# A nanobody against ferrous iron transport protein A

A tyrosine on a helix marks this site on ferrous iron transport protein A from an Elusimicrobiota bacterium. The binder is a nanobody, numbered sequentially along its chain rather than by an antibody scheme. Every structure here is computed, and every verdict on binding comes from a prediction, not a measurement.

Target sequence: MEITLSKAKNAKLKVIKINGGRNMIAKLYSMGIYEGVDIEKLVSYSKGPVVIKVLNSQIAIGHNMAEKIVVKEMN

Starting nanobody: QVQLQESGGGLVQPGGSLRLSCAASGDISSFLVMGWYRQSPGKQRELVATILRDGYLKHVYSVKGRFTISRENAKNAWYLQMNSLKPEDTGVYYCHAIDKRTGRSWGQGTQVTVSS

Here is the predicted structure of the unmutated complex.
Amino acid sequence: MEITLSKAKNAKLKVIKINGGRNMIAKLYSMGIYEGVDIEKLVSYSKGPVVIKVLNSQIAIGHNMAEKIVVKEMN
Amino acid sequence: QVQLQESGGGLVQPGGSLRLSCAASGDISSFLVMGWYRQSPGKQRELVATILRDGYLKHVYSVKGRFTISRENAKNAWYLQMNSLKPEDTGVYYCHAIDKRTGRSWGQGTQVTVSS
Repeated sequence: MEITLSKAKNAKLKVIKINGGRNMIAKLYSMGIYEGVDIEKLVSYSKGPVVIKVLNSQIAIGHNMAEKIVVKEMN
Repeated sequence: QVQLQESGGGLVQPGGSLRLSCAASGDISSFLVMGWYRQSPGKQRELVATILRDGYLKHVYSVKGRFTISRENAKNAWYLQMNSLKPEDTGVYYCHAIDKRTGRSWGQGTQVTVSS
């Protein structure tokens, strides 16, 4: 089931699609977030940032960006 | 595994220019993104500029109009032209790349110092 990163549960996820313009794509790719990458959602605040693990690093994704990242649960 | 090596840093007066180069040990044509980060004293490493595989360029607001990222796929290299340098541009500059097959790679860093 595909869902936004903002609404996904804390789990291992796969990035399916990024619903943003090229400026957002460039920022997300630089953070290691791209279509097909595996991530792990660690912490989420209501209408706030999402903390994920990607490429062996922990990073925080703002709420607006998390709403534009479509993921699916891996297990 | 891709290795990245920066060059071109140095000491320059305010208003001056520097050109940074990043040489990759392998083919960069498949990289999703290539870019430059910097780390000022006492601060976290921050994005400066990126170029996507398709050629789209992104520069952060603080350097827009002054810095230009570019690449030469045939030379497995990309560059940061830095003009109108300010003291706040002082820091260690790192080249950075993401490739689906090899993952994230960082260079060792090159010092840029803007001081009178």

The target offers a helix running through R22, N23, A26, K27, Y29, S30 and M31, followed by loop residues G32, Y34 and E35, with L55 on another loop. The nanobody's CDR2 lies along the helix, CDR1 meets target Y29 and Y34, and CDR3 covers the helix end and loops. Replacements are always in the nanobody, and each design is made from and compared with the best design so far.

## Along the helix and its neighboring loops

The T50D, I98V design gets a predicted verdict of strongly detrimental. In the starting design, CDR2 residue T50 grazes target A26 and S30, while CDR3 residue I98 rests against target Y34. The variant cannot be placed reliably, so its contacts are unknown. Burying a charge beside the helix may be costly, and valine has less reach than isoleucine.

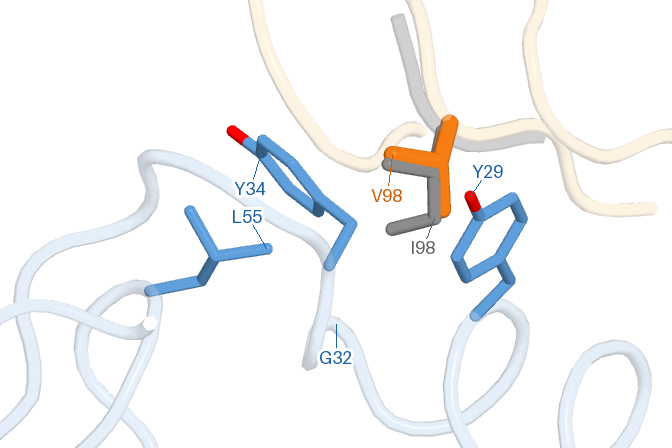
I98V, laid onto the earlier pose near target Y29, G32, Y34 and L55, with the old side chain gray, the new one orange and target residues blue. Dashes in these pictures mark polar contacts in a single prediction; a bond that most other predictions lack is treated as absent in the text.

What is modeled next is L32I with K58F, and it appears to enhance binding greatly. In CDR1, I32 keeps leucine's contacts with target Y29 and Y34. In CDR2, K58 hydrogen bonds to target N23 and touches A26, whereas F58 lies across N23, A26 and K27. A flat ring plausibly covers this stretch of helix better than a flexible lysine, though the two replacements are not tested apart.

Nearby, binder Y56 trades its packing against target N23 and A26 for a hydrogen bond to N23. Binder L47 and T50 settle against target S30 and A26, respectively, and binder L52 leaves target I25. This becomes the best design so far, and both replacements carry forward.

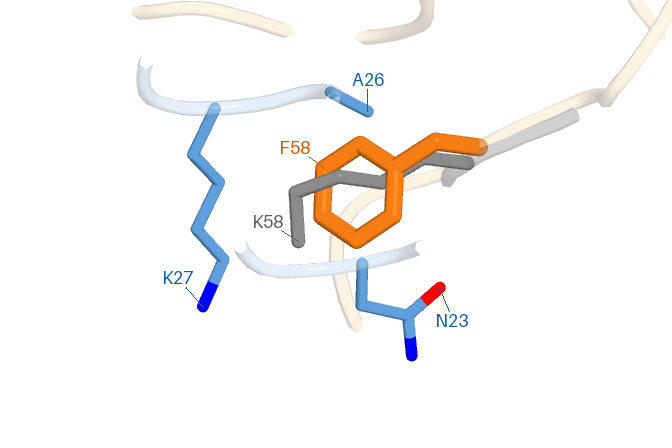
K58F beside target N23, A26 and K27.

I98Y with R104K appears highly detrimental to predicted binding. Both CDR3 residues touch target L55 in the best design so far, and R104 also hydrogen bonds to the backbone of target S30 and M31. No dependable pose emerges. Lysine keeps the charge but may not reproduce arginine's spread of hydrogen bond donors, and tyrosine may crowd the loops.

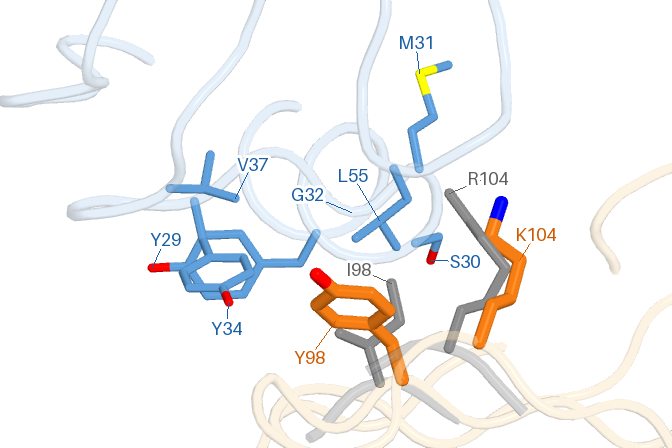
I98Y and R104K with target Y29, S30, M31, G32, Y34 and L55.

My guess, from the prediction, is that L52I, Y56D and K100G together weaken binding sharply. Beforehand, L52 touches target A26 and Y29, Y56 meets target R22 and N23, and K100 in CDR3 leans on target Y34. The new arrangement is unresolved. Losing both a ring and lysine's long chain probably removes useful surface, and the effect of L52I cannot be separated out.

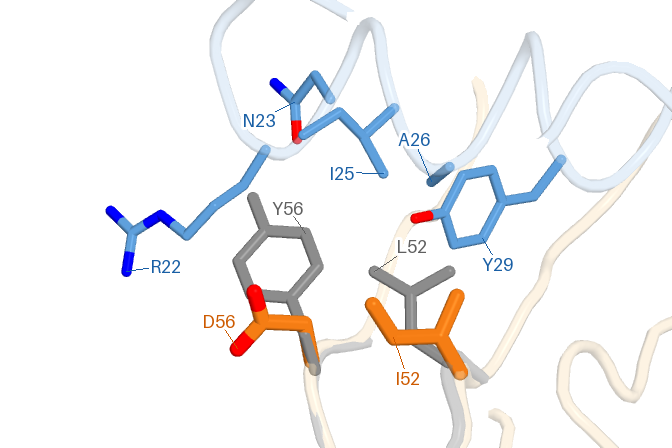
L52I and Y56D, laid onto the earlier pose near target R22, N23, I25, A26 and Y29.

## The two ends of the helix

The short version for F58L with R104I: likely much worse binding. L58 reaches only target A26, giving up N23 and K27. I104 still touches target L55, but its side chain cannot hydrogen bond to the S30 and M31 backbone. Binder I98 shifts from target L55 to Y34, and Y56 adds packing against the helix, evidently without making up the loss.

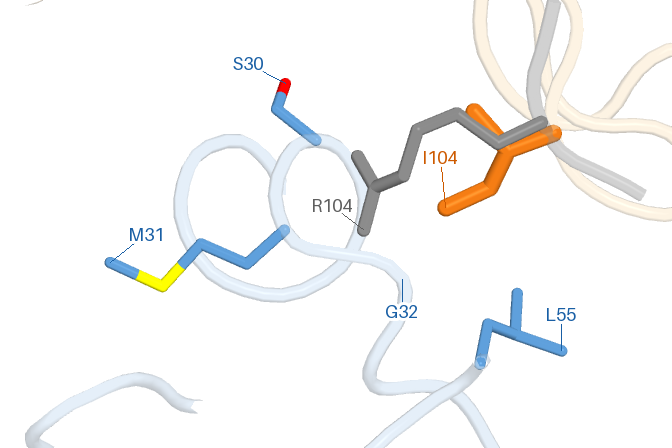
R104I beside target S30, M31, G32 and L55.

It would seem that Y56T with R104I leaves predicted affinity far lower. The model finds no convincing placement. Threonine is probably too short to replace tyrosine against target R22 and N23, while isoleucine again removes the donors at the helix's other end.

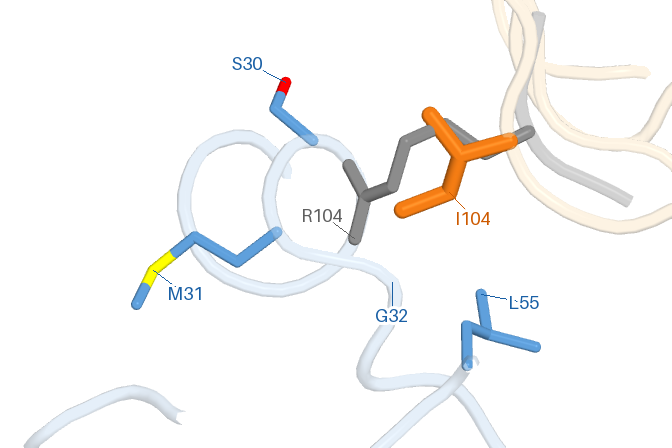
R104I with target S30, M31, G32 and L55.

For Y56E with F58S, the computed verdict is strongly detrimental. These two rings cover target R22, N23, A26 and K27, and without them the pose is uncertain. Glutamate might seem a natural partner for target R22, but charge does not appear to compensate for the combined loss of aromatic surface.

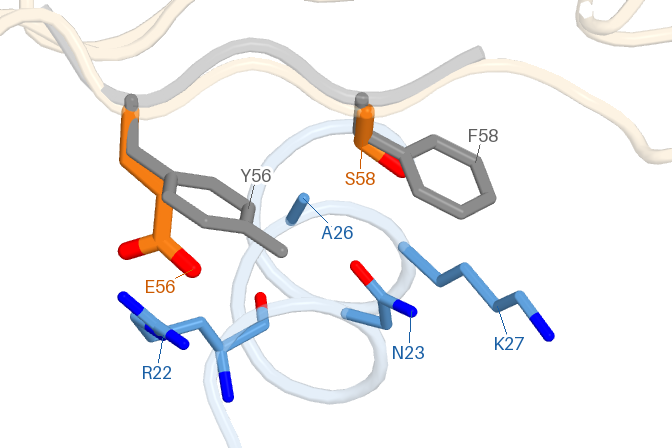
F58S and Y56E, laid onto the earlier pose near target R22, N23, A26 and K27.

Modeled here are V33I, F58Y and R104D, which appear to impair binding severely. I33 in CDR1 still touches target Y29, and Y58 keeps phenylalanine's partners. D104, however, makes no lasting contact, and binder H96 and I98 lose target S30 and L55, respectively. The contacts point toward position 104: a helix's C-terminal end exposes carbonyl oxygens, which should suit a positive donor and repel a carboxylate.

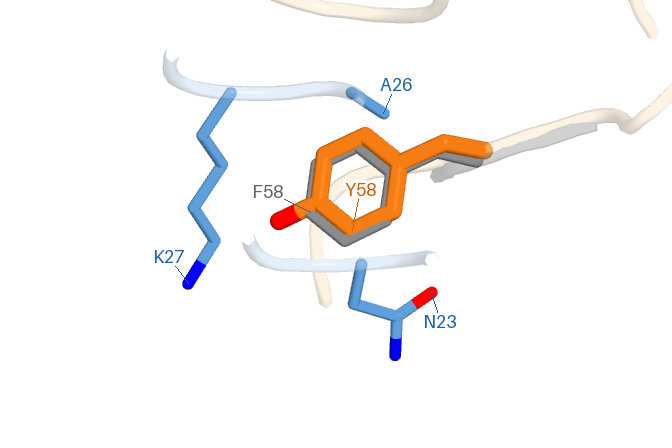
F58Y beside target N23, A26 and K27.

## Around the target's tyrosines and S30

The combination of I32V, Y56E and K100Q appears very detrimental to modeled binding. I32 and K100 both lie against target Y34, with I32 also meeting Y29, and Y56 hydrogen bonds to target N23. The variant yields no trustworthy complex. Less cover over the tyrosines could matter, as could losing the ring at 56.

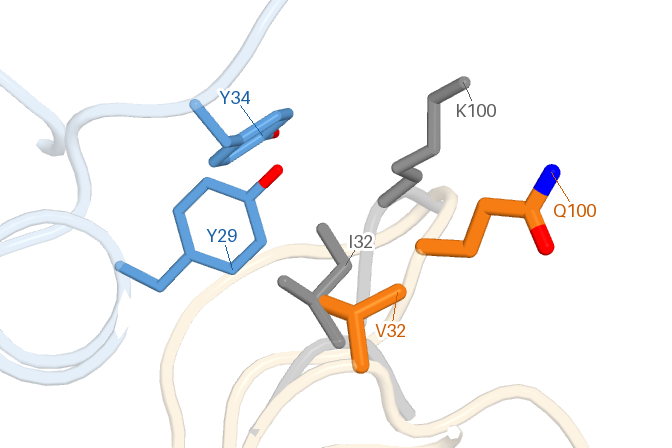
I32V and K100Q, laid onto the earlier pose near target Y29 and Y34.

My reading of the prediction is that H96N with K100Y weakens binding. Y100 touches target Y34 just as lysine does, but N96 in CDR3 loses histidine's contact with target S30. Binder T50 gains a hydrogen bond to that serine, yet the design still falls behind, perhaps because the smaller asparagine leaves a gap.

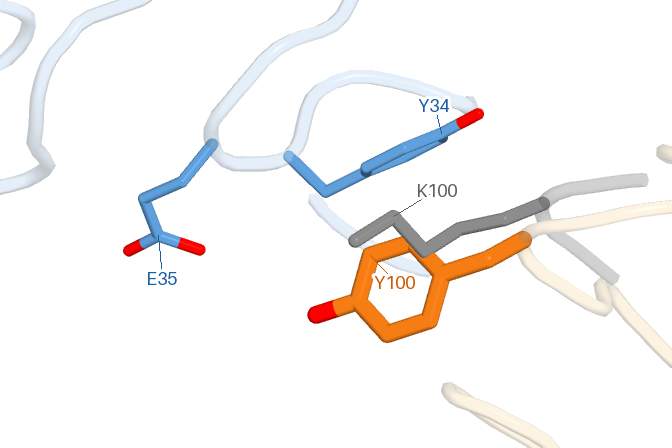
K100Y beside target Y34 and E35.

In short, H96L with R104F likely means much worse binding. L96 only brushes target S30. F104 lies against target M31 and L55 but forfeits arginine's backbone hydrogen bonds, and binder Y56 adds contact with target A26. Nonpolar bulk seems a poor substitute for polar partners at the helix end.

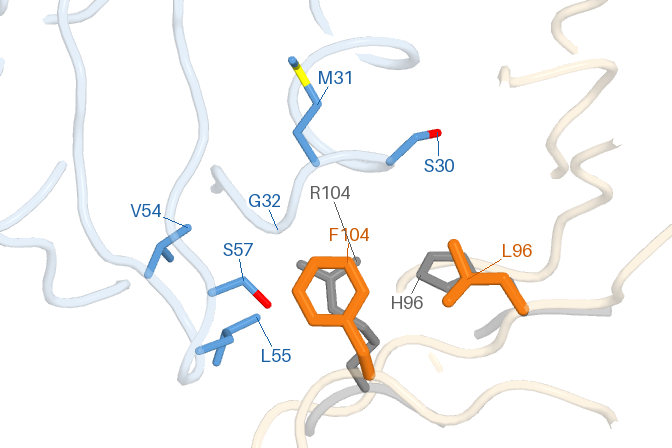
R104F and H96L with target S30, M31, G32 and L55.

F58Y with R104I would seem to leave predicted affinity lower. Y58 still spans target N23, A26 and K27. I104 keeps target L55 without the backbone hydrogen bonds, and binder I98 loses L55. The setback is milder than for F58L with R104I, which differs only at 58, suggesting that a ring serves better there than leucine.

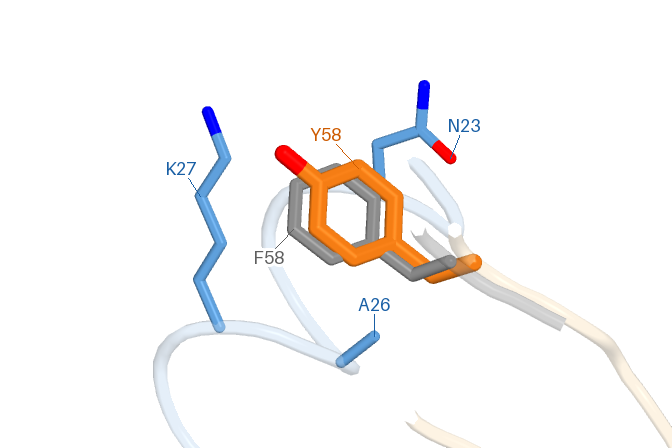
F58Y against target N23, A26 and K27.

## The helix face and the loop at Y34

The T50A, L52I, I98L design receives a predicted verdict of beneficial. A50 gives up threonine's contact with target A26 and only skims S30. I52 keeps target A26 and Y29 and adds R22, while L98 moves from target L55 to G32 and Y34. Binder R104 also leaves L55 but keeps its backbone hydrogen bonds.

Meanwhile, the unchanged binder R53 now lies against target Y29, hydrogen bonds to it and forms a salt bridge with target E35. Small changes in nonpolar shape may let CDR2 seat more favorably, although no single replacement can take the credit. All three carry forward into the new best design so far.

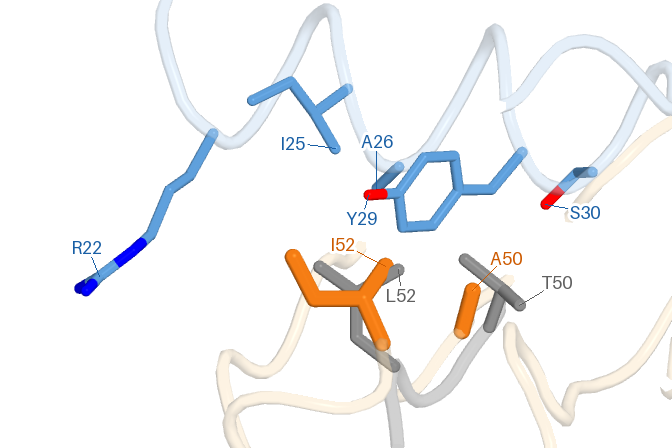
L52I and T50A with target R22, I25, A26, Y29 and S30.

The model of I32Y with Y56F suggests badly impaired binding. Y32 still meets target Y29 and Y34. F56 keeps target R22 and N23 but lacks the hydroxyl for a hydrogen bond to N23. Binder R104 regains target L55, while R53 loses its hold on target Y29 and E35, possibly crowded out by the larger ring at 32.

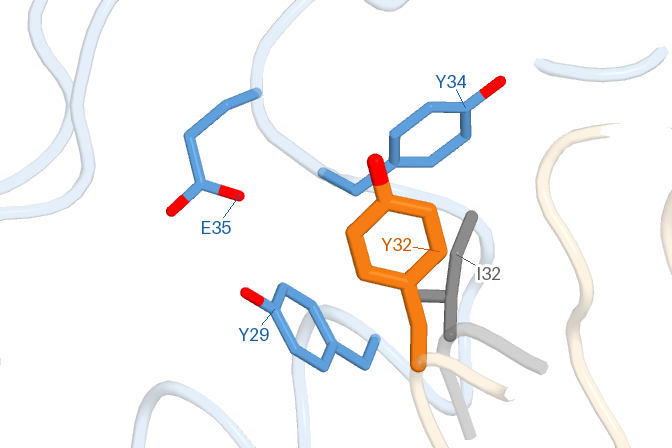
I32Y beside target Y29, Y34 and E35.

A50L, Y56R and L98D together appear highly detrimental to predicted binding. The nanobody adopts a different pose. Position 50 moves from the edge of target S30 to Y29 and Y34. R56 abandons target R22 and N23 for a hydrogen bond to Y29 and a salt bridge with E35. D98 leaves target G32, hydrogen bonds to Y34 and touches L55. These contacts look attractive individually, but they belong to an arrangement that fares much worse.

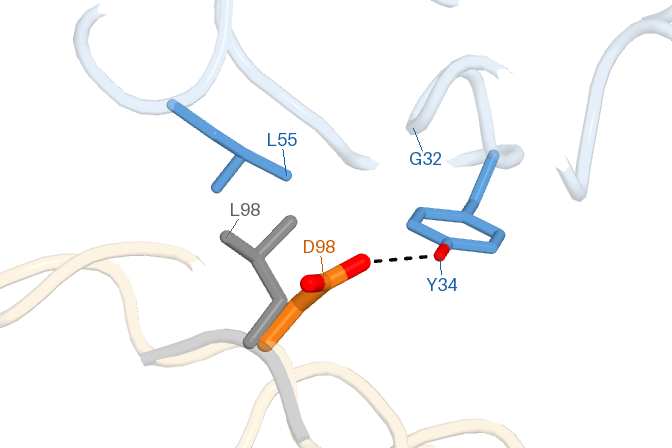
L98D near target G32, Y34 and L55, with the old binder laid onto the new pose.

I expect from the model that I52V, L98Y and R104V weaken binding greatly. No reliable pose remains to inspect. Valine may shorten the reach of position 52 toward target R22, A26 and Y29, and tyrosine may fit poorly against target G32 and Y34. V104 cannot supply arginine's hydrogen bonds.

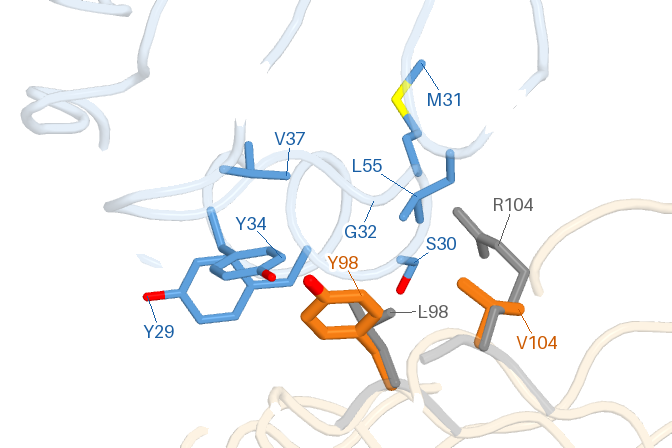
L98Y and R104V, laid onto the earlier pose near target Y29, S30, M31, G32, Y34 and L55.

## The whole interface

The best design overall carries L32I, T50A, L52I, K58F and I98L. It is predicted to bind far better than the start, with a confidently modeled interface.

Final nanobody: QVQLQESGGGLVQPGGSLRLSCAASGDISSFIVMGWYRQSPGKQRELVAAIIRDGYLFHVYSVKGRFTISRENAKNAWYLQMNSLKPEDTGVYYCHALDKRTGRSWGQGTQVTVSS

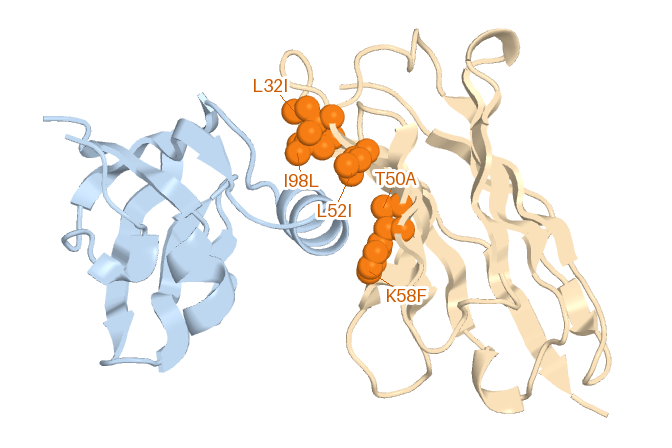
The final complex, with the target pale blue, the binder pale orange and side chains that differ from the start as orange spheres.

Because replacements always come in groups, preferences at single positions are inferences. Along the helix, the predictions favor an aromatic ring at binder 58 over target N23, A26 and K27, and tyrosine at 56, which both covers target R22 and hydrogen bonds to N23. They favor a small residue at 50 together with aliphatic side chains at 32, 52 and 98, fitted around target A26, Y29, G32 and Y34. Binder V33 and K100 add cover over the target's tyrosines.

Polar contacts frame that patch. Binder D54 pairs with target R22, and R53 with target Y29 and E35. At the helix end, binder H96 touches target S30, framework Y37 hydrogen bonds to its backbone, and R104 bonds to the backbone of S30 and M31. Every design that replaces R104 or Y56 is predicted to be worse, so the predictions favor keeping both. They also argue against shrinking the ring at 58, putting tyrosine at 32 or 98, and introducing acidic side chains at 50, 56, 98 or 104.